# Fitting a nanobody to the strands and loops of a DUF4258 protein

How does a binder grip a surface where greasy side chains sit among charged ones and exposed backbone? It has to cover the hydrophobic parts while giving any polar group it buries a partner to replace water. That is the problem posed by this site on a bacterial DUF4258 domain-containing protein.

Target: MPLEIEFSKHSLLKIDILKSHGIEITKEKIEEIIKTPDKIELGYKERLIAQKVIDEIHVLRVVYESSSEKIYVVTVYPGRRLRYEKD

Starting nanobody: EVQLVESGGGLVQPGGSLRLSCAASGFRFKLDDFIGWVRRAPGKGEELVARIRLLGGDTSYADSVKGRFTISADISKNTAYLQMNSLRVEDTAVYYCAKYRVARGGGGLTIAYWGQGTLVTVSS

A model of the two together, with the target as the first chain:
């Protein structure tokens, strides 16, 4: 059964913004990051943050909510590997 | 009320098998929940036996049970399972189901809820 993932308007806008800055991330890549993250953290309002390395200097952080039936992507943003790979 | 209820324990001979169940009530498992089994043997501390992330089915096991135990879950039944094969006397313990949460501030998991436990006795 395929995983149902829904994207907020804000997250879709963030994908477009990242593309304009040279960081091309597909919905498929975001799905991969959620399914096989390097780590998961707790964010604001009990939202989860899946993080994975995407190139030599960057990670992508995916903020999402989980239910028993689907995943809802709230936003995405990049970060520097050195800042987010501590622990 | 929020509960995890373990069942399926009992007396079994060495080499035997048991299947433990952990039914949740008062809440629904979510795709990104982590569910685990922790055991306490007489006179010993707690040992994490197995844990599963429901999304994607990523699992981890204690070295002492690898290849013999299998954790699984069925979100539609709100239930997690531990299949225990090739049981040994040292597997004798009370087995607890635990639901984990992601710890605030940098990762790692902590236990949100415990069940009351089910006794497994492996004896000839």

All structures and binding effects here are computed predictions, not measurements. Each variant is built on the best design so far, called the baseline, and compared with it. Mutations are always in the nanobody, whose binding loops are CDR1, CDR2 and CDR3. Numbering runs sequentially along each chain, without an antibody scheme.

## G106S

What does a serine do at G106, a CDR3 residue that grazes target E41? Predicted binding is about the same, so the baseline stays. The serine reaches target D87, to no evident benefit.

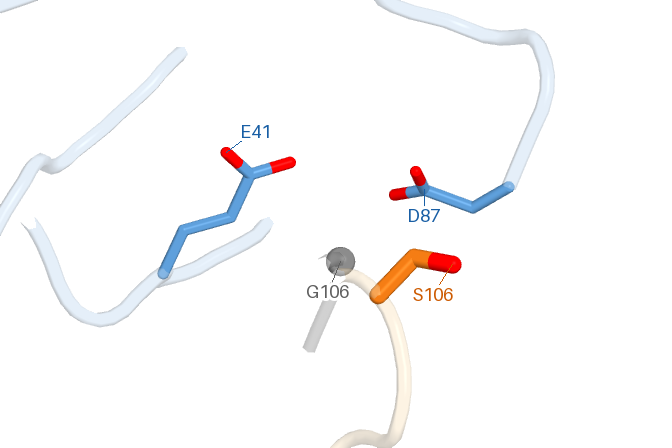
G106S beside target E41 and D87, with the old residue in gray, the new in orange and the target in blue. Throughout, dashed lines are the polar contacts of just the one model drawn; only those that persist from model to model count as bonds in the text.

## K30S+D32T+G106H

In CDR1, K30 rests against target S66 and S67, while D32 contacts target L48 and hydrogen-bonds to Y64 and, through its backbone, S66. What if both lose their charge and G106 becomes histidine?

The variant is expected to be a much weaker binder. It cannot be placed reliably on the target, and no single mutation can be blamed.

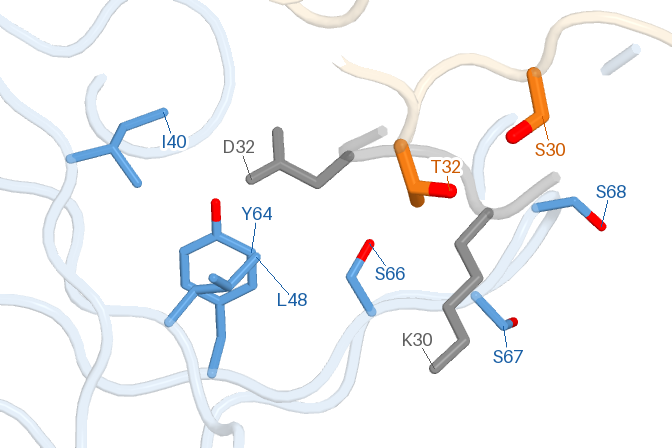
D32T and K30S with target I40, L48, Y64 and S66 to S68.

## L31K+D32T+G106N

L31 lies against target residues S68 to I71, its backbone hydrogen-bonded to S66 and S67. How does lysine fare there, alongside D32T and G106N?

A far weaker binder is expected, with no dependable binding geometry. Putting a charge beside target I71 may be costly, though D32T, shared with the previous variant, is also a suspect.

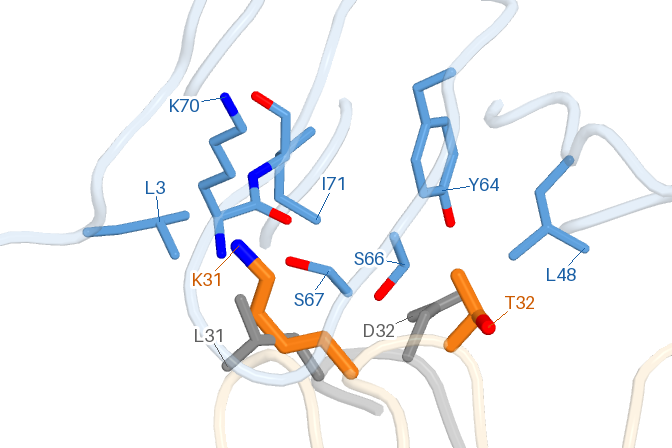
L31K and D32T laid onto the baseline pose, near target L3, Y64, S66, S67 and I71.

## F29L+F34G+V102A

In CDR1, F29 skims target S68 and F34 leans on target I40. In CDR3, V102 covers target I40, E41, L42 and L48. What happens when all three shrink?

Predicted binding is much weaker, and the pose becomes uncertain. Lost hydrophobic contact around target I40 is a plausible cause.

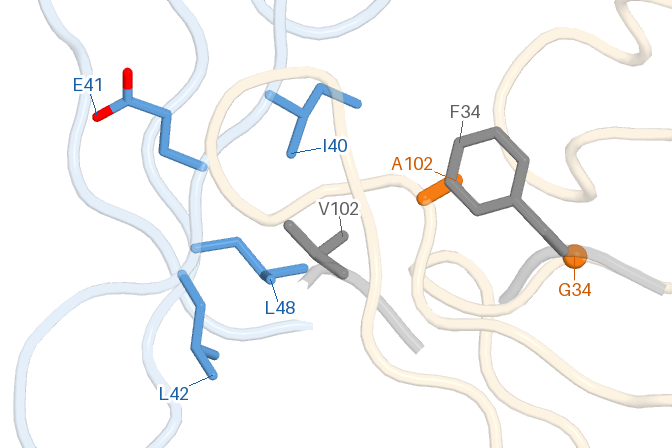
V102A and F34G laid onto the baseline pose, with target I40, E41, L42 and L48.

## R53F+R104Y+G106N

R53 in CDR2 hydrogen-bonds to target Y64 and the backbone of I34 and K35. R104 in CDR3 bonds to the target's G43 backbone and forms a salt bridge with E46. Can aromatic rings replace both, with G106N added?

This design is expected to bind far more weakly, and no clear pose emerges. Neither ring reproduces arginine's charged, hydrogen-donating tip, which may explain the loss.

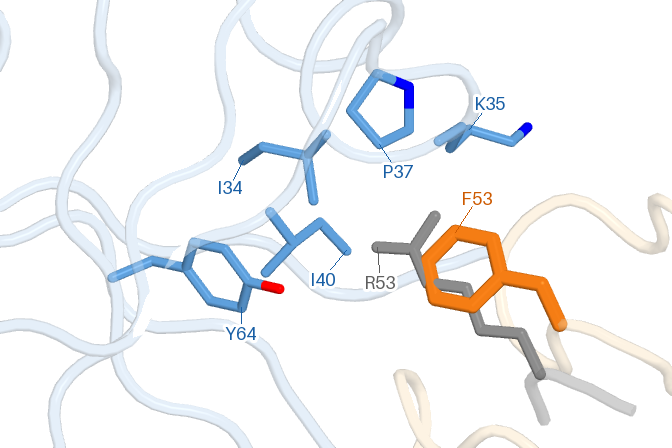
R53F among target I34, K35, P37, I40 and Y64.

## G56N+A103T+G106S

G56 in CDR2 has no steady partner, while CDR3's A103 and G106 only brush target L42 and E41, respectively. What do small polar side chains change?

The variant is expected to be a stronger binder and becomes the baseline. N56 hydrogen-bonds to the target's K35 backbone, T103 pairs backbone to backbone with target L42, and nanobody L55 reaches target I71. These gains apparently outweigh F34 leaving target I40 and R53 leaving target P37 and Y64. Since G106S alone was neutral, the other mutations probably matter more.

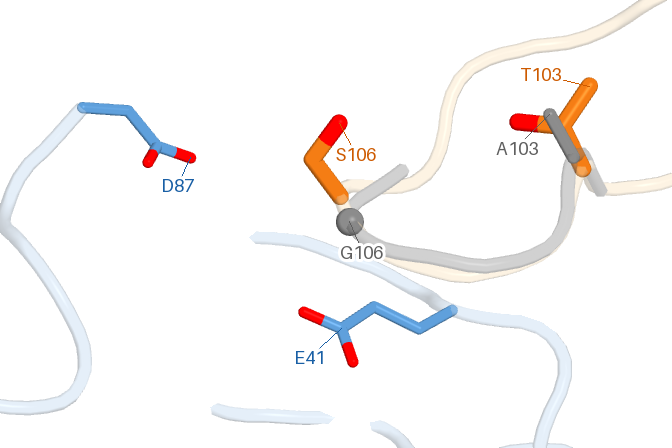
A103T and G106S with target E41 and D87.

## A112D

Does an acid matter at A112, a CDR3 residue with no stable target contact? It does: a weaker binder is expected. The aspartate finds no partner either, so contacts do not explain the result.

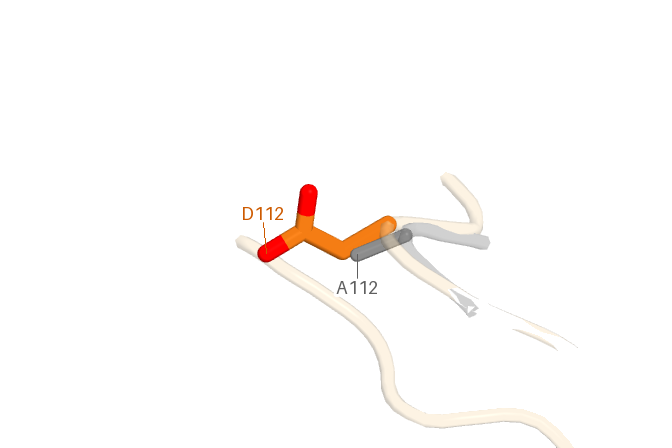
A112D, with no target residue close enough to draw.

## R28Y+V102D+T103R

R28 in CDR1 has no lasting contact, V102 covers the target patch around I40 and L48, and T103 pairs with target L42. What follows from tyrosine at the first and charges at the other two?

Expected binding is much weaker, with no trustworthy pose. An aspartate facing hydrophobic side chains and target E41 is a likely problem, though it is not tested alone.

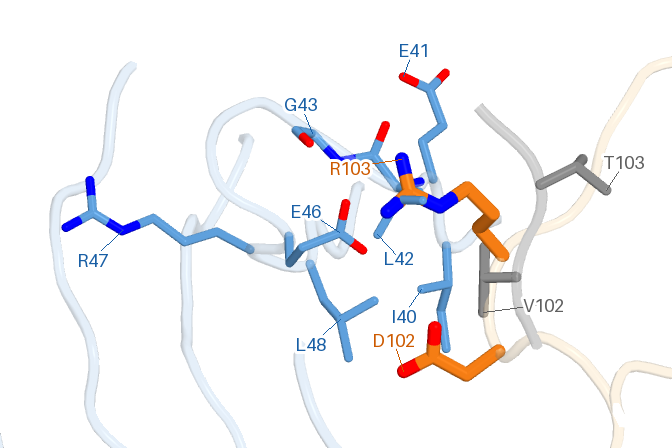
V102D and T103R laid onto the baseline pose, near target I40 to G43 and E46 to L48.

## R28T+D32G+V102P

What if the unengaged R28 becomes threonine, D32 gives up the side chain touching target L48 and Y64, and proline replaces V102 on the hydrophobic patch?

A stronger binder is expected, and all three mutations carry forward. G32 keeps the backbone bond to target S66, although L31 loses its own. P102 sits against target I40, E41 and L48, and nanobody F34 returns to I40. Proline may stiffen CDR3 while glycine relaxes CDR1, but their effects cannot be separated.

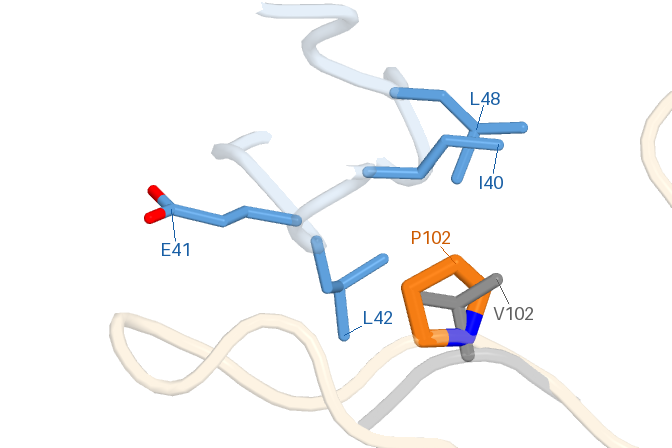
V102P against target I40, E41, L42 and L48.

## G105H

G105 in CDR3 just reaches target E41. Does histidine make a difference? Expected binding is essentially unchanged, and the baseline keeps glycine. The histidine only grazes target K39 and E41, probably too lightly to matter.

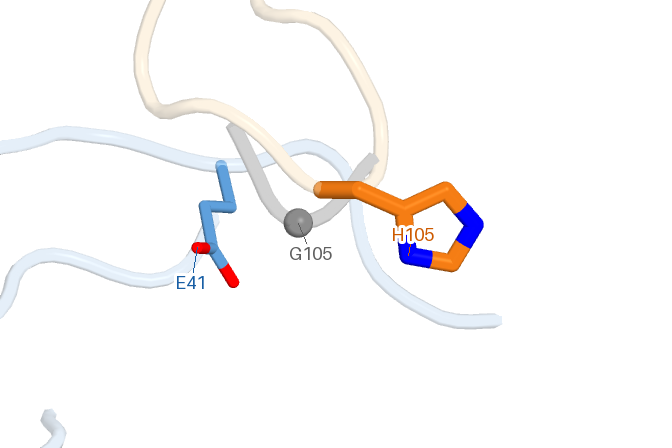
G105H beside target E41.

## R53S

R53 still hydrogen-bonds to the target backbone at I34 and K35. Can serine stand in?

The result is expected to be a much weaker binder. S53 holds no steady contact, and nanobody L55 shifts from target I71 to I34. Serine is presumably too short to reach the carbonyls that arginine serves.

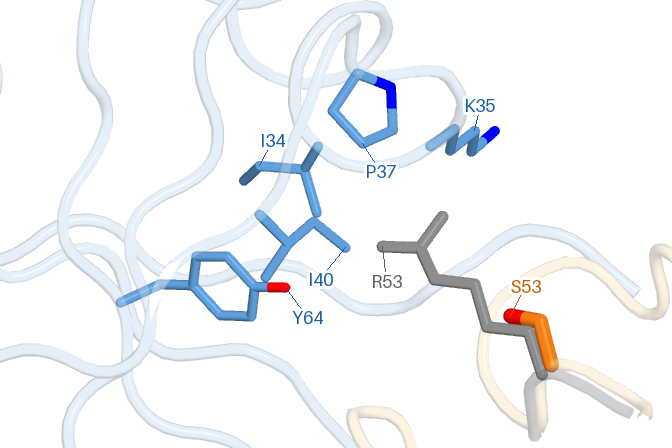
R53S with target I34, K35, P37, I40 and Y64.

## G108N

How does asparagine fare at G108, a CDR3 residue in glancing contact with target I40? This variant is expected to bind more strongly and becomes the baseline. N108 has no steady target partner, so the contacts leave the gain unexplained.

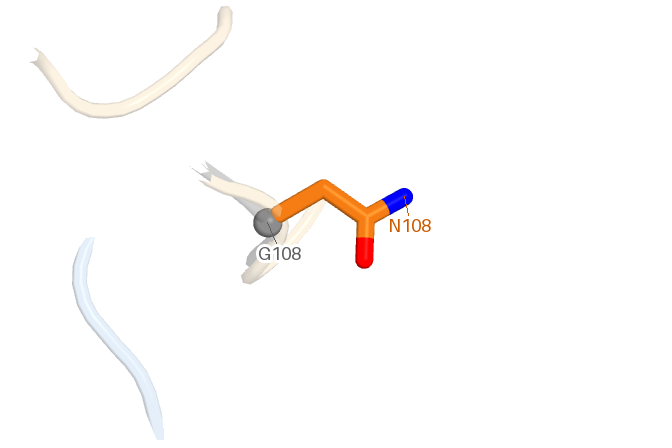
G108N, with no target residue near enough to show.

## R104N

In this baseline, R104 hydrogen-bonds to the target's G43 backbone. Will a shorter, neutral donor serve? The prediction is a far weaker binder that cannot be positioned with confidence. Arginine's reach, charge or both seem to matter.

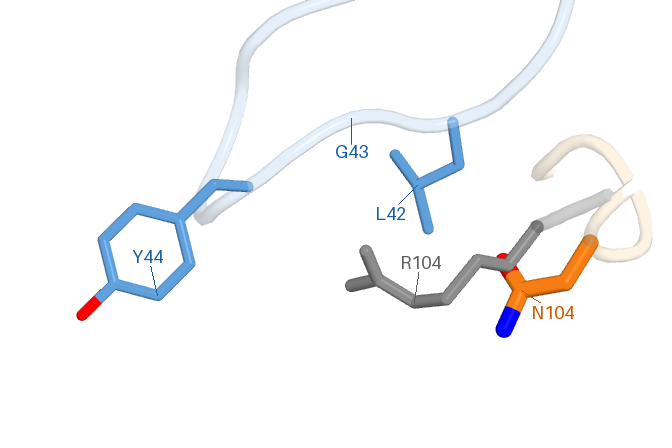
R104N near target L42, G43 and Y44.

## P102L

P102 now nestles against target I40, E41, L42 and L48. How does a larger hydrophobic residue compare?

Leucine is expected to weaken binding. It retains only target I40, and nanobody F34 loses that same partner. Also gone are T103's backbone bond to target L42 and a salt bridge from nanobody R101 to target E46. Loop shape appears to count for more than greasy bulk.

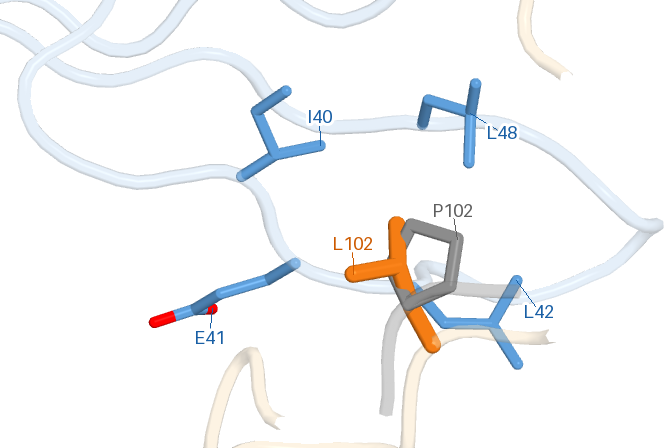
P102L with target I40, E41, L42 and L48.

## L31S

L31 is tucked against target L3 and S68 to I71, with a backbone bond to S67. What does serine do here?

A much weaker binder is expected, and its placement is uncertain. Serine offers the same backbone, which suggests that leucine's nonpolar side chain anchors CDR1.

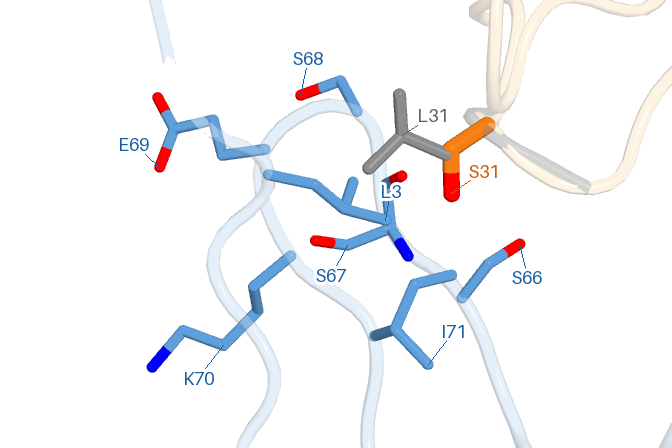
L31S laid onto the baseline pose, with target L3 and S66 to I71.

## G107D

G107 in CDR3 lightly touches target K39 and I40. What comes of putting an acid near that lysine?

Binding is predicted to be far weaker. D107 rests against target K39 without a salt bridge, and nanobody R101 loses its bridge to target E46. The loop may need glycine's flexibility or small size here.

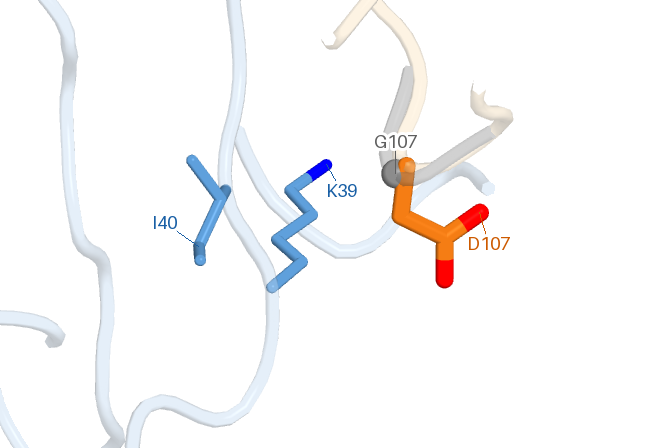
G107D beside target K39 and I40.

## R104W+G105Y+G107I

R104 bonds to target G43, while G105 and G107 skim the target strand from K39 to E41. What if all three become large and hydrophobic?

The variant is expected to be a much weaker binder. W104 lies against target K39 and E41 and pairs with the I40 backbone, but Y105 only brushes K39 and I107 has no stable contact. Nanobody R101 gains target L42, while P102 loses target E41. CDR3 seems to settle into a less favorable arrangement despite its new contacts.

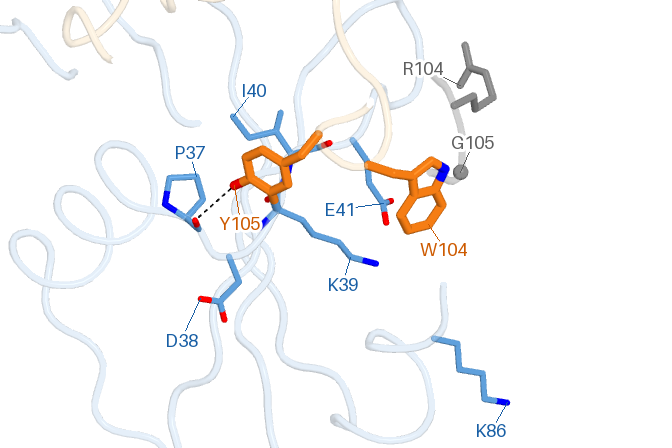
R104W and G105Y, with the baseline laid onto the new pose, near target P37 to E41 and K86.

## The resulting design

The best design carries R28T+D32G+G56N+V102P+A103T+G106S+G108N. It is expected to be a much stronger binder than the start, and its interface is modelled with confidence.

Final nanobody: EVQLVESGGGLVQPGGSLRLSCAASGFTFKLGDFIGWVRRAPGKGEELVARIRLLNGDTSYADSVKGRFTISADISKNTAYLQMNSLRVEDTAVYYCAKYRPTRGSGNLTIAYWGQGTLVTVSS

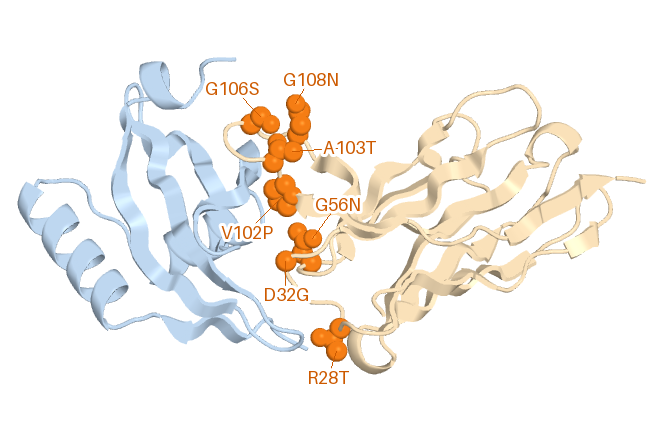
The final complex, with the target pale blue, the nanobody pale orange and the changed side chains as orange spheres.

## What this target wants

The predictions favor well-fitted hydrophobic contacts flanked by hydrogen bonds to the target's backbone. On the nanobody, that means leucine at 31 against target L3 and I71, and a compact proline at 102 against target I40, L42 and L48, supported by F34. Arginine is preferred at 53 and 104, reaching the target backbone at I34, K35 and G43, while R101 pairs with target E46. Nanobody G32, N56 and T103 supply further hydrogen bonds, though each arrives in a group of mutations. Asparagine at 108 helps without a steady contact.

The predictions argue against shortening the arginines at 53 and 104, putting a polar residue at 31, using leucine at 102, or adding aspartate at 107 or 112. They also disfavor loading 104, 105 and 107 together with bulky hydrophobic side chains.